# Tuning a helical minibinder against Prp

The starting design was an 82-residue minibinder that laid two helices against Prp, the ribosomal processing cysteine protease of a Tissierellia bacterium.

Target sequence: MITITFFKRQGELLGFDSSGHAGYADPGEDIVCAGVSAILYAVANTLSERGANAYIEEGDNRLRVKIVDMSYQDPAIQAVLRVAWTGVIGIEEEYGKFLKIKSKEE

Starting binder: SDDDDDDDDEEEELAMRFLERLLSEFSAAASEFADADDDDDVLEDFKRLFRNLKRILLDNPFFREHKDDIERRFDEAMSRFS

Folding the sequences together gives this model.
């Protein structure tokens, strides 16, 4: 199971922490893992390319991204984060055995 | 389409259904937020996000078999923002 926890502050998104394996299929054949990872790394790369002040931590089956200054209030950053949030929530509706979405107020 | 004798076809269909679901959800979400904000910076970040997602998907050997379909779906989604 992949667990993705989005960090929130007063209804706005700061980033996320993702860990685990989907367990849908074998490694290298797991389209749920591959697709979810693609979304999360696309967000991380987008935030990095635009120069957002974000801490990005990578590990084995783990990705953590968090905006650490007030720039999270930028509508463009919120739009990127909310697209990822809404997208993975939609995937969870059908693939909830392999993916769990949570949020944490900060 | 489970009436024949090959479960591999069913697994591939499920995998392609997941990819279609992923692209549909991502595109719908982006369209919703693009309509809510007519800022050039928002649109530029969406283009950057879509290019990154497409590149990462196509770098995976599993998804490269479906390259033409993925590229078509991304092009269609991008045209709706412009």
């Amino acid at each position: 199971m992949i667990t993705i926890t989005f960090f929130k502050r007063q209804g706005e998104l700061l980033g996320f922490d993702s860990s685990g394996h989907a367990g849908y299929a074998d490694p290298g054949e797991d389209i749920v893992c591959a697709g979810v990872s693609a979304i999360l790394y696309a967000v991380a790369n987008t935030l990095s390319e635009r120069g957002a002040n974000a801490y990005i931590e990578e590990g084995d089956n783990r990705l953590r991204v968090k905006i650490v200054d007030m720039s999270y209030q930028d509508p463009a950053i919120q739009a990127v984060l909310r697209v990822a949030w809404t997208g993975v929530i939609g995937i969870e509706e059908e693939y909830g055995k392999f993916l769990k979405i949570k949020s944490k107020e900060e | 389409s489970d009436d024949d004798d090959d479960d591999d076809d069913e697994e591939e269909e499920l995998a392609m259904r997941f990819l279609e679901r992923l692209l549909s959800e991502f595109s719908a979400a982006a369209s919703e937020f693009a309509d809510a904000d007519d800022d050039d910076d928002v649109l530029e970040d969406f283009k950057r996000l879509f290019r990154n997602l497409k590149r990462i998907l196509l770098d995976n050997p599993f998804f490269r078999e479906h390259k033409d379909d993925i590229e078509r779906r991304f092009d269609e989604a991008m045209s709706r923002f412009s």

Binder F18, L22 and F26 on helix 1, with L49, L53 and I56 on helix 2, covered a largely nonpolar target surface including I31, A38, I39, A42, V83 and I91. At the edges, binder R21 formed salt bridges with target E93 and E94, and binder D45 with target R50.

All structures, and all verdicts on binding, came from computation rather than experiment. Each trial mutated the best design so far, called the parent.

## Trial 1: R17Q, F26L, I56T

This variant was predicted to bind far worse, and no reliable pose emerged. Binder R17 had only grazed the target, whereas F26 had touched target I39 and V83, and I56 target A38, Y41 and A42. Shrinking both hydrophobic residues may have left too little contact.

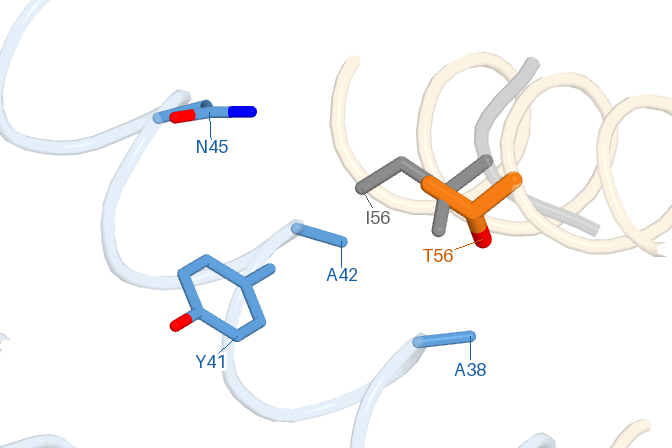
I56T laid onto the parent's pose near target A38, Y41 and A42, with the old side chain gray, the new one orange and target residues blue. Only one of the repeated predictions is pictured each time, with dashes for its possible hydrogen bonds; the text goes by what most predictions agree on, which may be fewer bonds.

## Trial 2: L14V, L49N, F63H

These mutations were predicted to destabilize the complex severely, leaving its geometry uncertain. Binder L14 was marginal, but L49 had nestled among target A42, V43, T46, V80 and V83, and loop residue F63 had covered target I31, A34 and G35. More polar replacements probably suited neither patch.

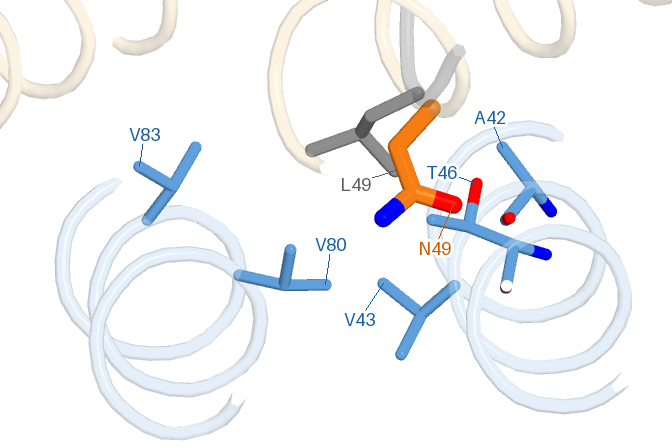
L49N overlaid on the parent's pose among target A42, V43, T46, V80 and V83.

## Trial 3: R21Q, N52L, F63E

The result was far inferior by the score, and the binder docked differently. Binder 21 left target G90, E93 and E94 for A42 and N45. Binder 52 traded hydrogen bonds to target T46 and E49 for contact with G90, while E63 found no lasting partner. Losing polar anchors on both helices may have allowed the rearrangement.

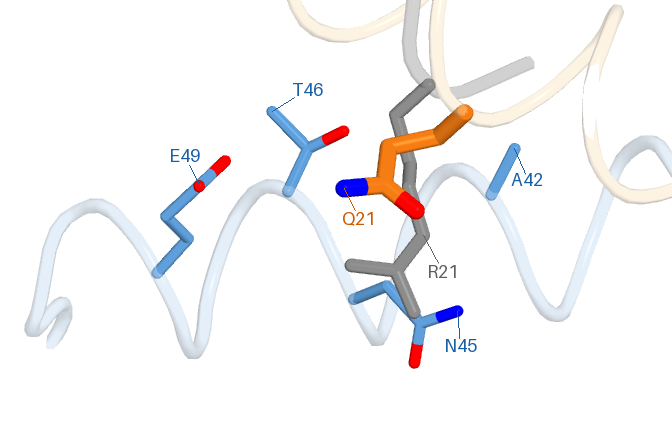
R21Q near target A42, N45, T46 and E49, with the old binder laid onto the new pose.

## Trial 4: L22E, L53A, F63L

Predicted binding was much worse, with no dependable pose. Binder L22 had rested on target G35, I39 and I91, so glutamate likely put a charge on a greasy surface. L53A also trimmed a side chain that had covered target A38, I39 and A42, and F63L removed a ring beside target I31.

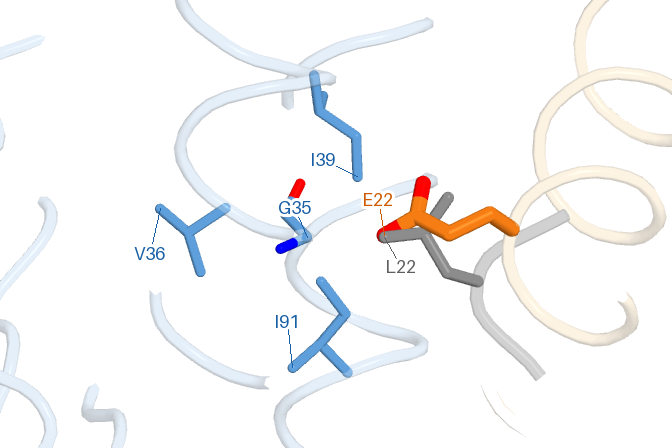
L22E beside target G35, V36, I39 and I91.

## Trial 5: R17K, L49I

This conservative pair was far inferior by the score. Binder K17 remained peripheral. I49 kept the backbone hydrogen bond to target T46 but lost target A42 and V43, and binder L22 and F26 also shed contacts. Isoleucine branches closer to the backbone than leucine, which may have spoiled the fit.

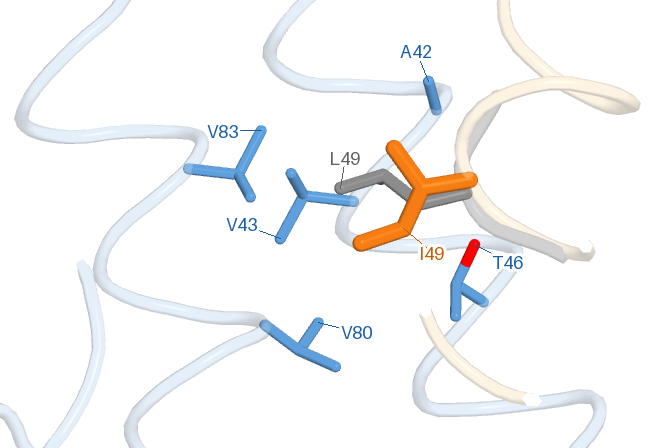
L49I among target A42, V43, T46, V80 and V83.

## Trial 6: F26M, N60Q

The variant was predicted to bind better and became the parent. Binder M26 retained phenylalanine's partners, target I39 and V83. In the loop, N60 had only brushed target A34, but the longer Q60 lay against it and hydrogen-bonded to its backbone. Either that reach or methionine's flexibility could have helped.

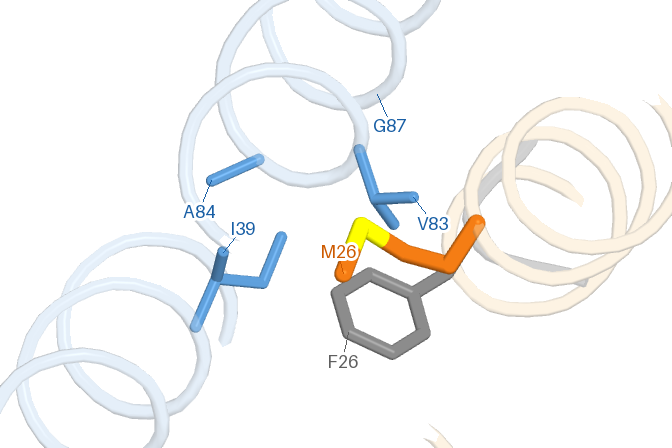
F26M beside target I39, V83, A84 and G87.

## Trial 7: A29V, D45I, N52Q

This set was predicted to destabilize the complex substantially. Binder I45 touched more target residues than aspartate had, but could not keep the salt bridge to target R50. Binder Q52 hydrogen-bonded to target N45 in place of T46, and V29 moved from target T86 toward A79 and R82. With binder F18 also losing target I31, V32 and G35, the new contacts apparently failed to compensate.

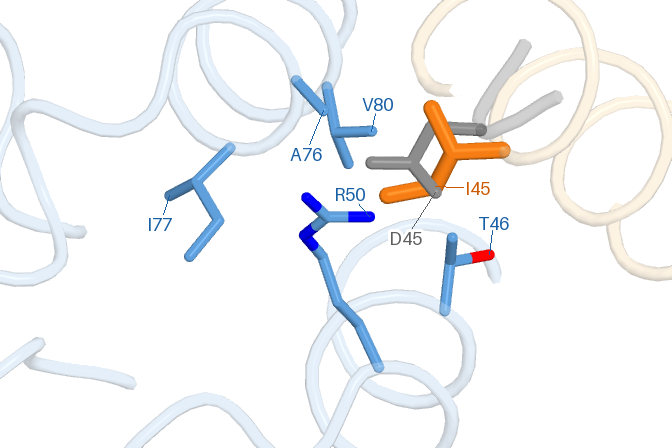
D45I near target T46, R50, A76 and V80.

## Trial 8: M26E, F62Y

The pair was predicted to bind much worse and could not be placed with confidence. Glutamate at binder 26 would have faced target I39 and V83, probably a costly setting for a charge. F62Y added a hydroxyl to a loop ring that had touched target I31.

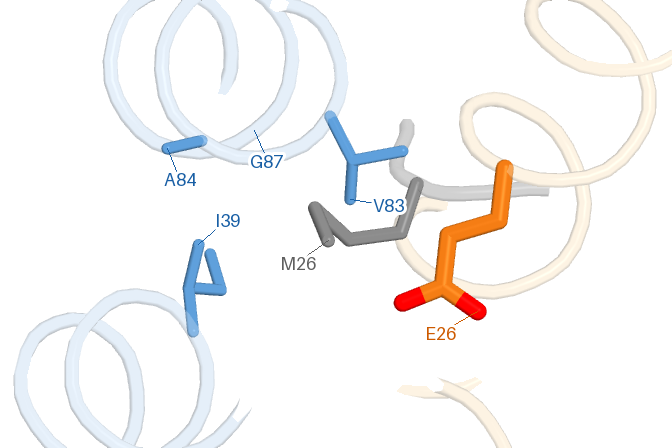
M26E beside target I39, V83, A84 and G87.

## Trial 9: L14A, R21K, D35R

This combination was superior by the score and was carried forward. Binder K21 kept the hydrogen bond to the target G90 backbone but lost the salt bridges to E93 and E94. Neither binder A14 nor R35 made steady contact. Elsewhere on helix 1, F18 gained target I91, and L22 and M26 gained target G87, while other contacts disappeared. These shifts did not clearly explain the improvement.

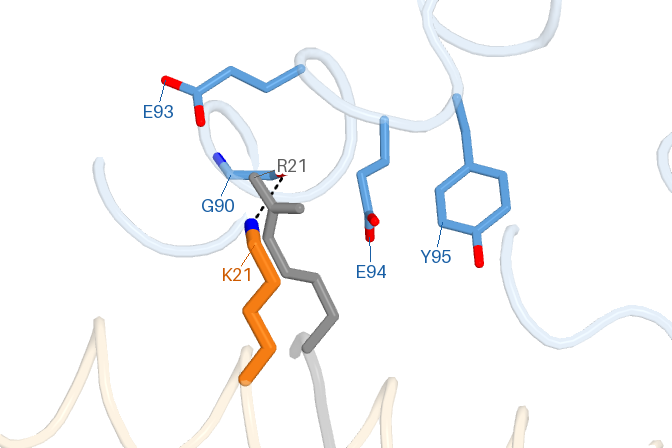
R21K near target G90, E93, E94 and Y95.

## Trial 10: E25N, D45E, L57K

Binding was predicted to be far worse. E25N removed a negative charge near target E93, binder E45 still paired with target R50, and K57 still touched target A38. However, binder K21 lost its hydrogen bond to target G90, and binder L49 its bond to target T46. Those indirect losses may have mattered, as might lysine's charge beside a nonpolar patch.

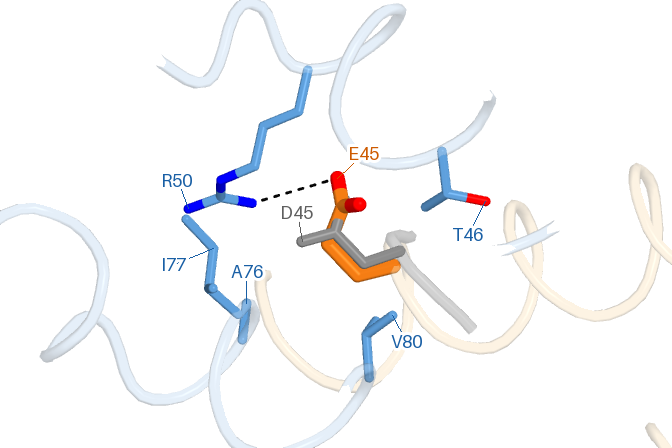
D45E near target T46, R50, A76 and V80.

## Trial 11: K21M, F50L, F62Y

These changes were far inferior by the score and yielded no trustworthy pose. Methionine could not supply the side-chain hydrogen bond from binder 21 to target G90. Binder F50 had scarcely reached target V83, though it might have supported the fold. F62Y, beside target E29 and I31, again accompanied a large drop.

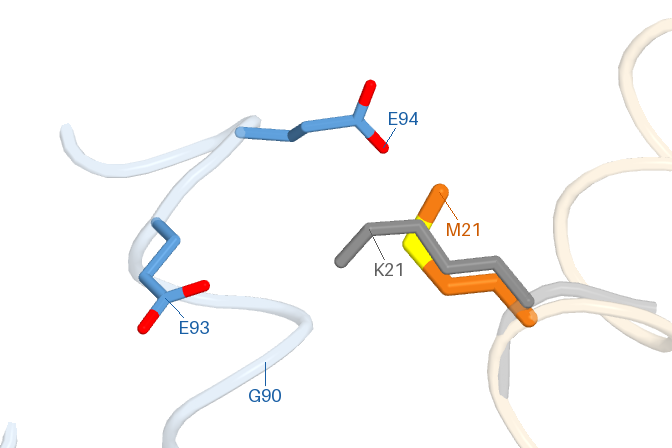
K21M overlaid on the parent's pose near target G90, E93 and E94.

## Trial 12: A30P, L49M

The two mutations were predicted to destabilize the complex greatly, and the pose became uncertain. Binder A30 had hardly touched target V83, but proline could have disrupted helix 1. That confounded any verdict on whether methionine could replace binder L49 against target A42, V43, V80 and V83.

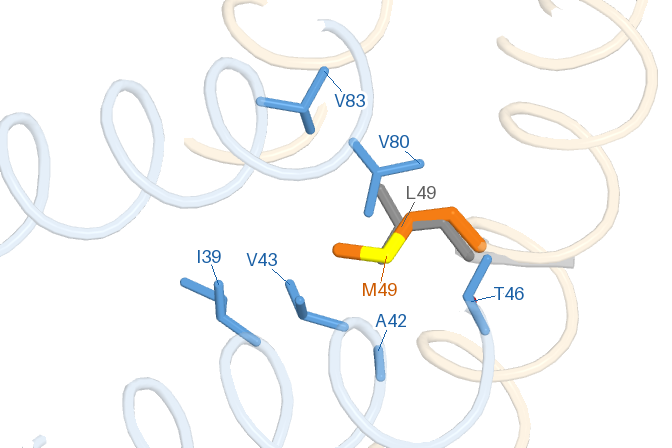
L49M among target I39, A42, V43, V80 and V83.

## Trial 13: A15E, D45E, L49Q

This variant was predicted to bind far worse, without a convincing pose. Glutamine brought an amide into the nonpolar pocket around binder 49, a plausible cause. A15E also placed a charge near target I31, while D45E lengthened the partner of target R50.

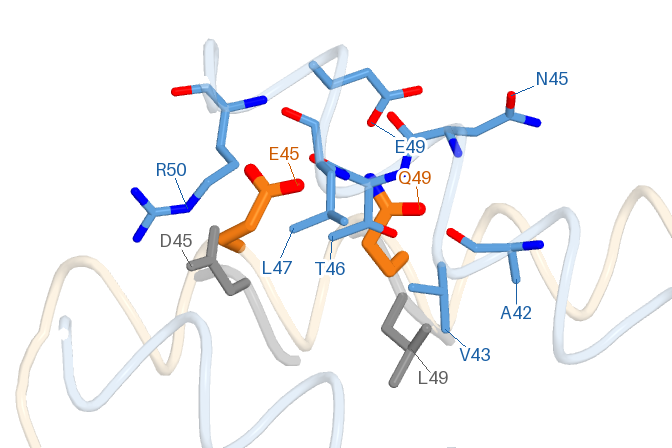
L49Q and D45E laid onto the parent's pose near target A42, V43, T46 and R50.

## Trial 14: K21E, N52Q, L53K

The trio was heavily inferior by the score, and its docking was unresolved. K21E replaced the donor to target G90 with an acid near target E93 and E94. L53K put a charge against target A38 and I39, and N52Q lengthened a residue bonded to target T46 and E49. Any of these could have hurt.

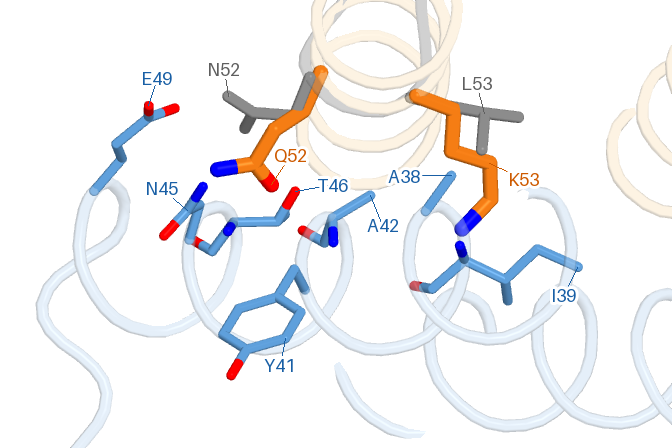
N52Q and L53K overlaid on the parent's pose near target A38, I39, T46 and E49.

## Trial 15: F18L, Q60E, F62A

Predicted binding was about the same, and the parent was retained. Binder L18 kept target I31, I91 and Y95, swapping G35 for V32, and E60 still touched target A34. Binder A62 stayed against target E29 and I31 and added a backbone-to-backbone hydrogen bond with G28. Neither aromatic ring appeared essential in this combination.

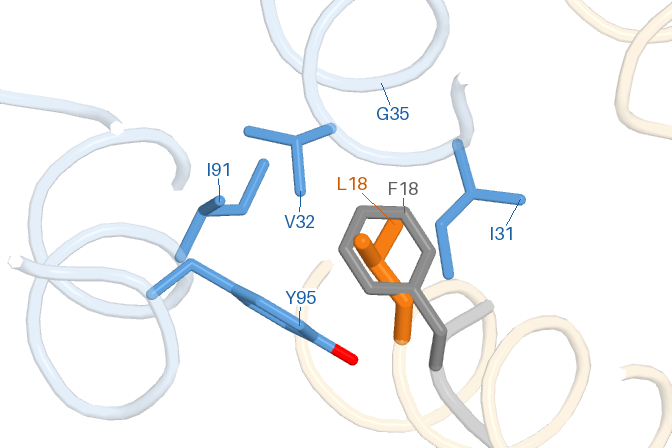
F18L among target I31, V32, G35, I91 and Y95.

## Trial 16: F18D, E25W, F33L

These mutations were predicted to destabilize the complex sharply, with no credible pose. Unlike leucine, aspartate at binder 18 offered a charge to target I31, I91 and Y95, probably a poor match. E25W added bulk near target E93, and F33L shrank the side chain covering target A79, R82 and V83.

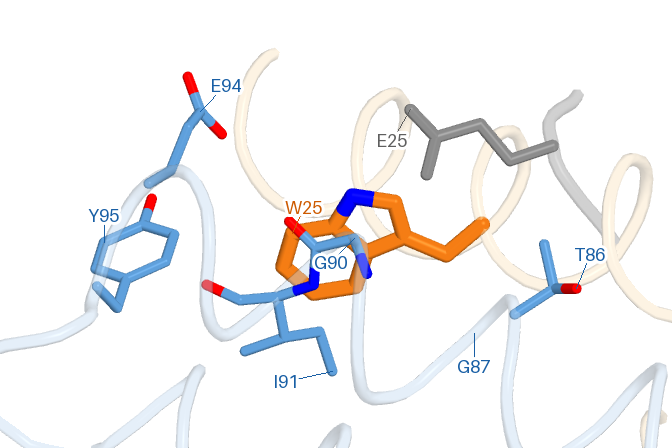
E25W laid onto the parent's pose near target T86, G87, G90 and I91.

## Trial 17: M26E, L49N

The pair was predicted to bind much worse. Binder E26 held on to target I39 but lost V83 and G87. Binder N49 hydrogen-bonded to target T46 but gave up A42, V43, V80 and V83. That bond apparently could not make up for the lost hydrophobic packing.

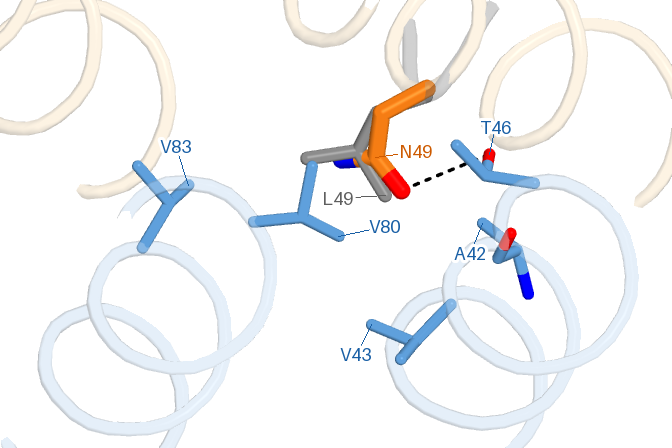
L49N among target A42, V43, T46, V80 and V83.

## Trial 18: D37S, R48Q

The variant was roughly level by the score and was not adopted. Binder loop residue 37 lost only a glancing contact with target P75. Binder R48 had lain against target T46 and the like-charged R50, whereas Q48 hydrogen-bonded to target E49. Losses elsewhere, including binder K21's bond to target G90, may have offset that.

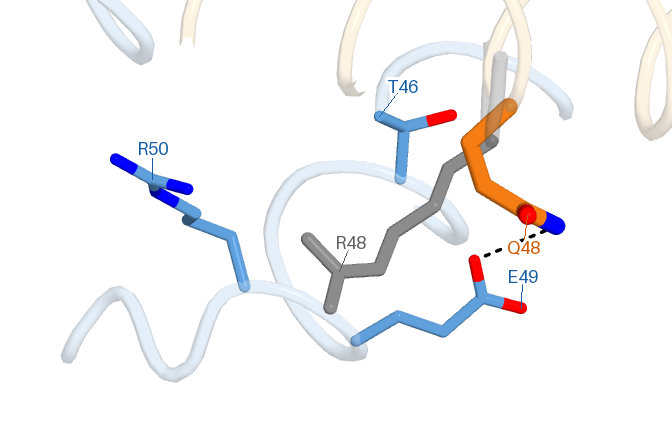
R48Q near target T46, E49 and R50.

## The resulting design

The best design came from trial 9 and carried L14A, R21K, F26M, D35R and N60Q. It was predicted to bind better than the start, with a confidently modelled interface.

Final binder: SDDDDDDDDEEEEAAMRFLEKLLSEMSAAASEFARADDDDDVLEDFKRLFRNLKRILLDQPFFREHKDDIERRFDEAMSRFS

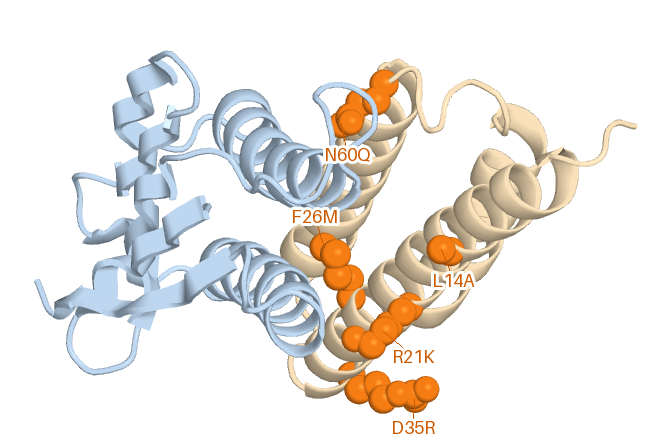
The whole final complex, with the target pale blue, the binder pale orange and side chains that differ from the start as orange spheres.

## What this target wants from a binder

Every trial combined mutations, so individual preferences remained inferences. The predictions favored a hydrophobic center: binder L49 against target A42, V43, V80 and V83, with L22, M26 and L53 around target I39. Every variant that replaced L49 fared far worse. Binder F33 and I56 extended this surface, and phenylalanine or leucine at binder 18 served to cover target I31, I91 and Y95.

At the rim, the predictions favored lysine or arginine at binder 21 near the target G90 backbone, D45 opposite target R50, and N52 bonded to target T46 and E49. Binder 14, 37, 48 and 60 appeared more forgiving.

The predictions argued against charges at binder 18, 22, 26 and 53, polar residues at 49, and, more tentatively, tyrosine at 62 or proline within helix 1.